Design review of a minibinder against a probable thymidylate kinase from the DPANN group

Target sequence: MTGRLIVFEGTDGSGKATQSKLLLDRLQRKGFVAEHSGFPRYTERFGRLVGQYLAGEFGTKEELSPEFVALLYALDRYDFKIELERRLNLGINVVCDRFSASNFAHQGGKYLSKPDQDGFIKWVKGVESRLPKPFKTIFLNLPPKASRSMLEGADRKQEYRKGKTKDVHESDEAYLNRTFEIYKRLAKEDSNWIWIDCAFLEDGEWVIRSKEEIGVEIWKKLEPFLKKSDG

Starting binder sequence: MKSSFENLTPEEQADAKERREPLVNVMKPGLKKLAKLGFPPSSRMRRLAERLYEAFDNGRDSDEEFDRAVQEVLRAS

All structures and binding effects described here came from computational prediction, and none from a laboratory measurement.

1. The S62W mutant was predicted to bind much more weakly than the starting binder, which remained the working design. Ser62, in a binder loop, had only grazed target Arg45, and the tryptophan found no stable partner. Elsewhere, binder Leu34 and Pro41 reached target Glu67 and Glu63, but binder Met27 lost target Phe46 and binder Phe56 lost target Arg45. The bulky ring may have disturbed the fit around the loop while contributing nothing itself.

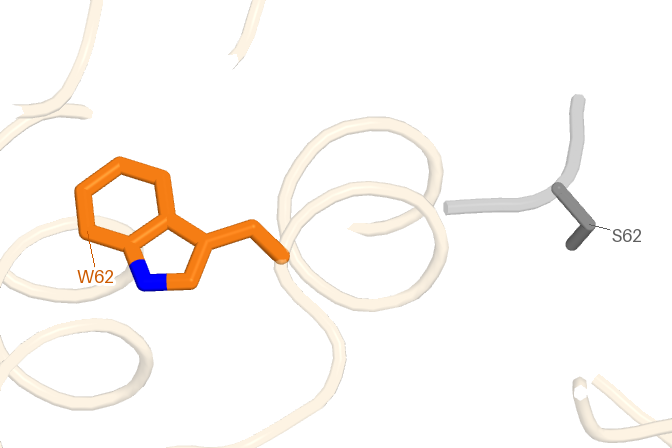
S62W, with the old binder laid onto the new pose, the old side chain in gray and the new in orange; target residues, blue in these close-ups, are too distant to appear. Dashes in these pictures mark polar contacts in a single prediction; the text goes by what most predictions agree on, which may be fewer bonds.

2. The predicted outcome of L34E for engagement of the target was a loss, and the change was dropped. Leu34, on the binder's first helix, had rested against target Phe68. Glutamate kept that contact and added a hydrogen bond to target Ser65. The new bond probably could not repay the cost of placing a charge against an aromatic ring and near the target's acidic Glu67.

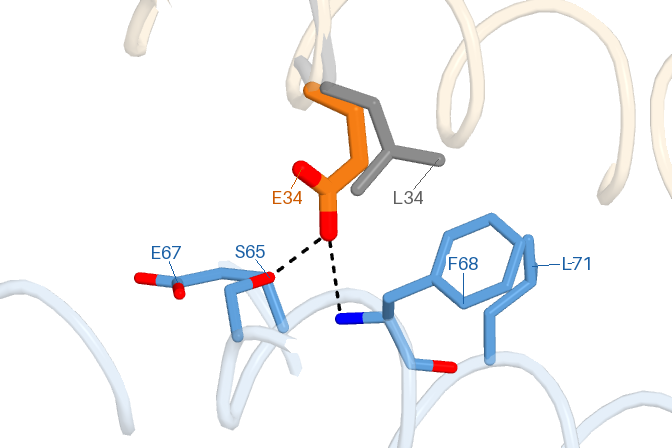
L34E with target Ser65, Glu67, Phe68 and Leu71.

3. The binder bearing M45H was predicted to hold the target far less well than the working design, and was set aside. Met45, on the binder's second helix, had touched target Phe58 and Phe68. Histidine kept Phe68 but exchanged Phe58 for Leu64, and binder Met27 lost target Phe46. A rigid, polar ring probably suited this hydrophobic patch less well than flexible methionine.

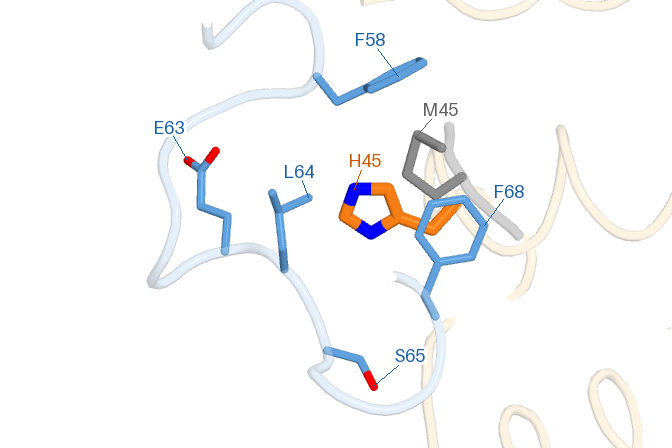
M45H with target Phe58, Leu64, Phe68 and their neighbors.

4. With R19K/P22A/D63E in place, the binder was expected to bind far more loosely, so none of these changes was kept. On the binder's first helix, Arg19 had brushed target Ile82, and Pro22 had lain against target Tyr78 and Lys81. Asp63, on its third helix, had formed a salt bridge with target Arg45. The mutant could not be placed reliably on the target, so contacts could not explain the loss or assign it to one change.

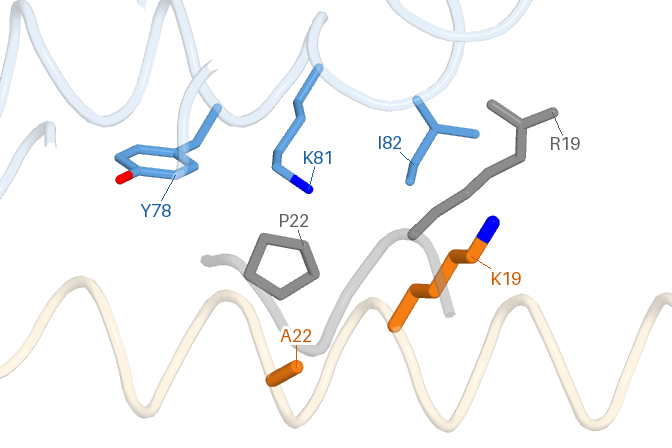
R19K and P22A, laid onto the earlier design's pose, with target Tyr78, Lys81 and Ile82.

5. Compared with the working design, the F66W mutant was predicted to bind much more weakly and was discarded. Phe66, on the binder's third helix, had nestled against target Arg45, Phe46 and Leu49. Tryptophan retained these partners and added a hydrogen bond to the Arg45 backbone. However, binder Met27, Lys33 and Phe39 lost target Phe46, Glu67 and Ser65, respectively, although binder Leu34 gained Glu67. The larger ring may have fitted locally only by shifting the rest of the binder.

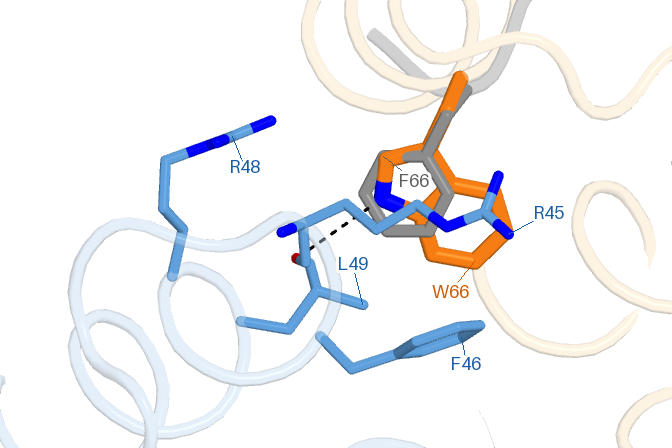
F66W with target Arg45, Phe46, Arg48 and Leu49.

6. For R19F/L37Q/L48I, the computed outcome was a large loss of binding, and the working design stood. Binder Arg19 had been at the fringe of target Ile82, Leu37 on the first helix had met target Glu67, and Leu48 on the second had contacted target Leu49 and Phe58. The model offered no trustworthy arrangement for the mutant complex, leaving the cause unresolved.

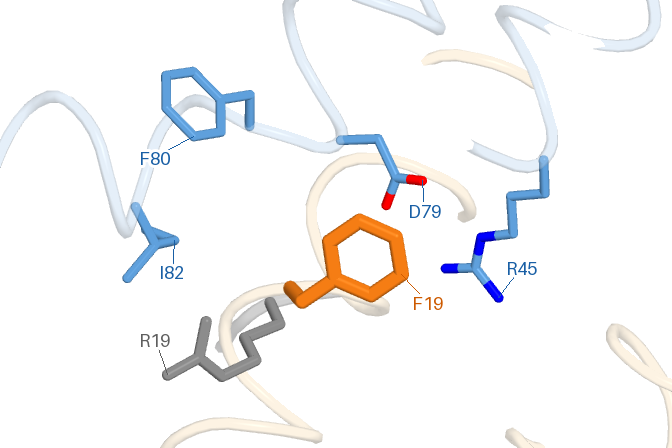
R19F, laid onto the earlier design's pose, with target Arg45, Asp79, Phe80 and Ile82.

7. The binder carrying P29Q was predicted to grip the target better, and it became the working design. Pro29, within the binder's first helix, had made no lasting contact. Glutamine reached target Val127, as did binder Val26, while binder Met45 let go of target Phe58. Proline lacks the backbone NH needed for helical hydrogen bonding, so replacing it may have steadied the helix as well as supplying a longer side chain.

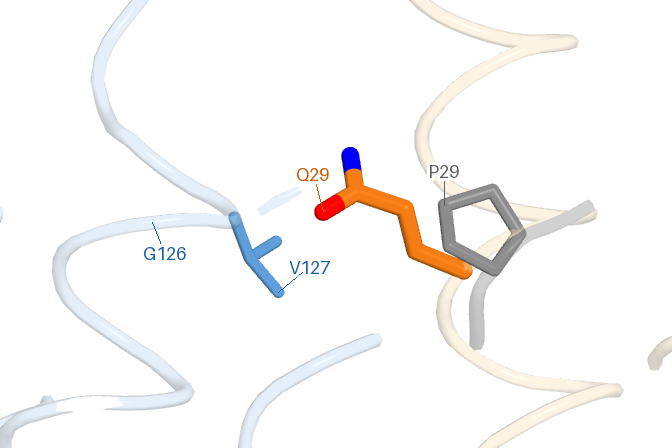
P29Q with target Gly126 and Val127.

8. Once F66P was introduced, modelled binding became far looser, and the change was rejected. Proline kept none of binder Phe66's contacts with target Arg45, Phe46 and Leu49. Binder Asp63 lost its salt bridge to Arg45, binder Asp61 traded its backbone hydrogen bond to that arginine for a salt bridge, and binder Val70 left target Leu49. Removing the ring probably emptied an important site, and proline may also have distorted the third helix.

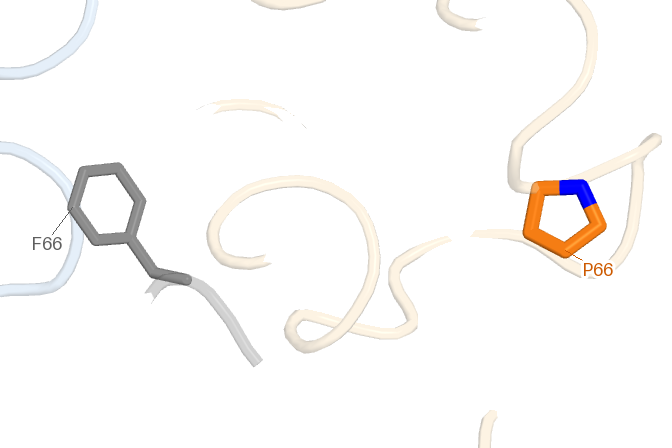
F66P, with the old binder laid onto the new pose and no target residue near enough to draw.

9. The P22D/A49L/Q71A mutant was predicted to bind more tightly and became the working design, with Gln29 retained. Like the proline before it, binder Asp22 touched target Tyr78, but it also formed a salt bridge with target Lys81. On the binder's second helix, Leu49 reached target Phe68, where alanine had made no steady contact. Position 71, on the third helix, engaged the target neither before nor after. Binder Asp15 and Arg19 also gained contacts with target Ile82 and Asp79. Charge pairing, added hydrophobic contact and removal of another helical proline were all plausible contributors, but none was isolated.

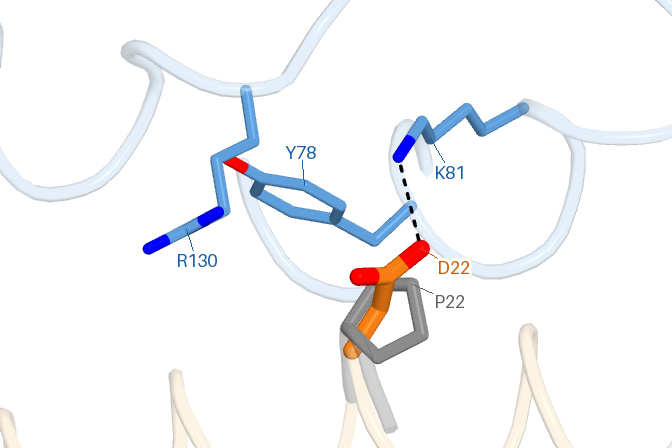
P22D with target Tyr78, Lys81 and Arg130.

10. The predicted effect of D22P/Q29P/L49A on target engagement was a large loss, so these reversions were not kept. Binder Pro22 touched target Lys81 but lacked the salt bridge and the Tyr78 contact. Pro29 lost target Val127, and Ala49 lost target Phe68. Binder Asp15 and Arg19 also withdrew from target Ile82 and Asp79, and binder Glu18 was relieved of a close approach to the like-charged target Glu85. Only Ala71 distinguished this mutant from the start, suggesting that the earlier gains depended on positions 22, 29 and 49 as a group.

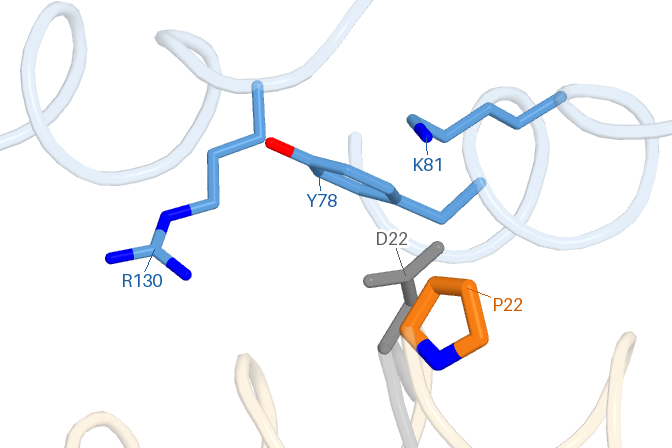
D22P with target Tyr78, Lys81 and Arg130.

11. The binder with L48I was expected to stick about as well as the working design, which kept its leucine. Binder Leu48 by then lay against target Phe58 and Phe68, whereas isoleucine touched only Phe58. An equally sized hydrophobic side chain apparently sufficed. This hinted that L48I had not been the main problem in mutant 6, although the background sequence differed.

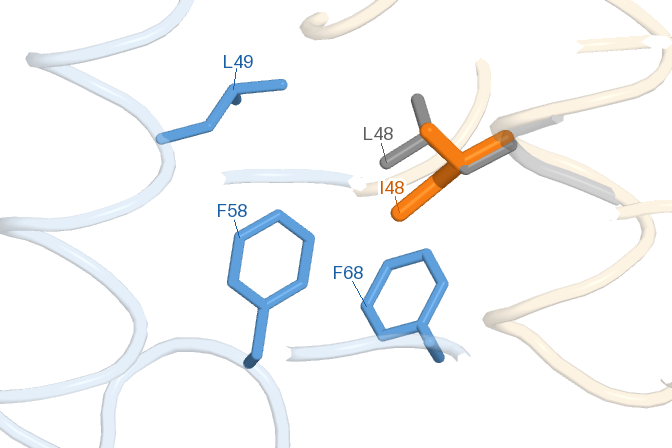
L48I with target Leu49, Phe58 and Phe68.

12. With E11D/D15E/D22N in place, predicted binding was about as before, and the working design was unchanged. All of these changes lay on the binder's first helix. Position 11 lost its marginal contact with target Arg86, and Glu15 kept target Ile82 but not the salt bridge to Arg86. Asn22 lost the salt bridge to target Lys81 and only skimmed Tyr78, Lys81, Ile82 and Arg130. Binder Val26 also left target Val127. Unless the changes offset one another, these salt bridges were dispensable, and any benefit of Asp22 may have owed more to replacing proline than to charge.

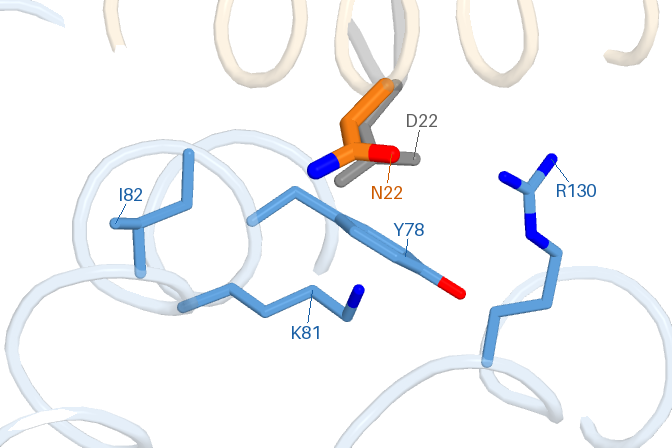
D22N with target Tyr78, Lys81, Ile82 and Arg130.

13. Against the working design, the F66D mutant was predicted to bind more weakly and was not adopted. Binder Phe66 had filled the site formed by target Arg45, Phe46 and Leu49, but aspartate scarcely reached Arg45. Binder Val70 picked up Arg45 and Phe46, and binder Asp67 formed a salt bridge with Arg45. Meanwhile, binder Asp61 lost its backbone hydrogen bond to Arg45, and binder Arg44 lost its hydrogen bond to the target Glu57 backbone and its packing against Phe58. Together with the tryptophan and proline results, this suggested that the site favored phenylalanine's size and hydrophobicity.

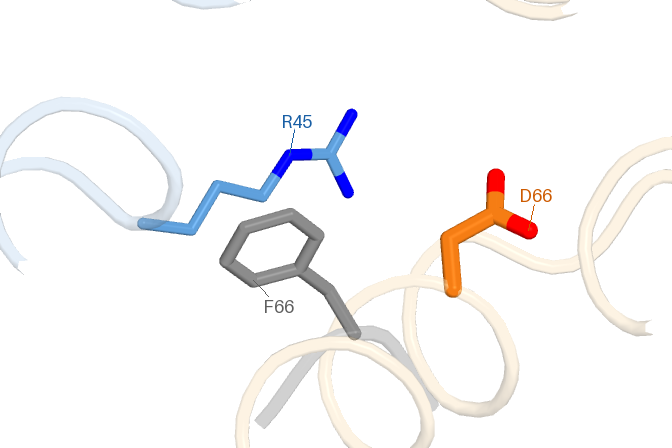
F66D, with the old binder laid onto the new pose, beside target Arg45.

14. The modelled outcome of M27V/L34M/R44N was a loss of binding, and these changes were dropped. On the binder's first helix, the shorter Val27 kept target Leu75 but lost Phe46, while Met34 kept target Phe68 and added Glu67. On the second helix, Arg44 had hydrogen bonded to the backbone of target Glu57 and Phe58 and lain against Phe58; asparagine only grazed Phe58. Binder Leu23 also lost target Leu75 and Asp79, and binder Met45 lost target Ser65. Reduced reach at positions 27 and 44 was a plausible cause, though neither was tested alone.

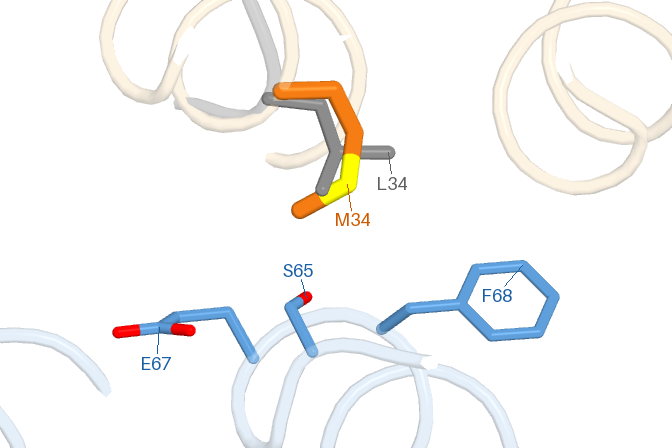
L34M with target Ser65, Glu67 and Phe68.

15. The binder bearing L23E/L34K/R44E was predicted to hold the target far less well than the working design, and was discarded. It adopted a different pose. Leu23, on the binder's first helix, had contacted target Phe46, Leu75, Tyr78 and Asp79. Glutamate instead met Tyr78, Lys81 and Arg130, forming a salt bridge with Lys81. Binder Lys34 left target Phe68 for Trp123 and a salt bridge with Glu67, and binder Glu44 had no lasting hold on the target. The new charge pairs apparently could not replace the hydrophobic contacts and backbone hydrogen bonds, though the changes could not be judged separately.

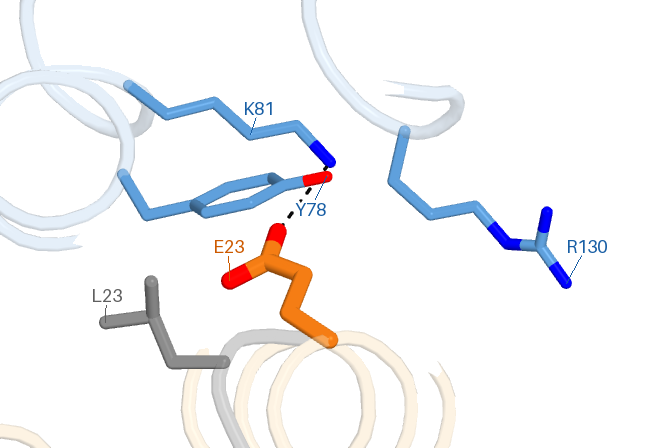
L23E, with the old binder laid onto the new pose, beside target Tyr78, Lys81 and Arg130.

The best design overall was mutant 9, carrying P22D/P29Q/A49L/Q71A relative to the start. It was predicted to bind far better than the starting binder, with a confidently modelled interface.

Final binder sequence: MKSSFENLTPEEQADAKERREDLVNVMKQGLKKLAKLGFPPSSRMRRLLERLYEAFDNGRDSDEEFDRAVAEVLRAS

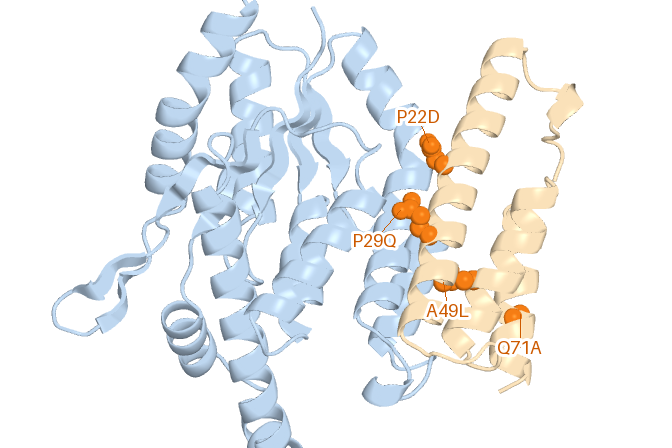
The final complex, with the target in pale blue, the binder in pale orange and the side chains that differ from the start as orange spheres.

Overall, the predictions favored broad hydrophobic coverage of this target. Binder Leu23, Val26 and Met27 covered the surface around target Phe46, Leu75 and Tyr78, while binder Leu34, Met45, Leu48 and Leu49 gathered around target Phe68. At binder position 66, facing target Arg45, Phe46 and Leu49, phenylalanine was preferred to every replacement tried. Position 48 accepted either leucine or isoleucine.

Around this core, the favored design had a long Arg44 reaching the backbone of target Glu57 and Phe58, and Asp63 and Asp67 pairing with target Arg45 and Arg48, although these were not tested individually. Glutamine was preferred to proline at binder position 29, beside target Val127, and aspartate or asparagine appeared acceptable at position 22, beside target Tyr78 and Lys81. The predictions argued against proline at these helical positions, tryptophan at 62 or 66, histidine at 45, and charged residues in place of the interface leucines, even when they offered a new hydrogen bond or salt bridge.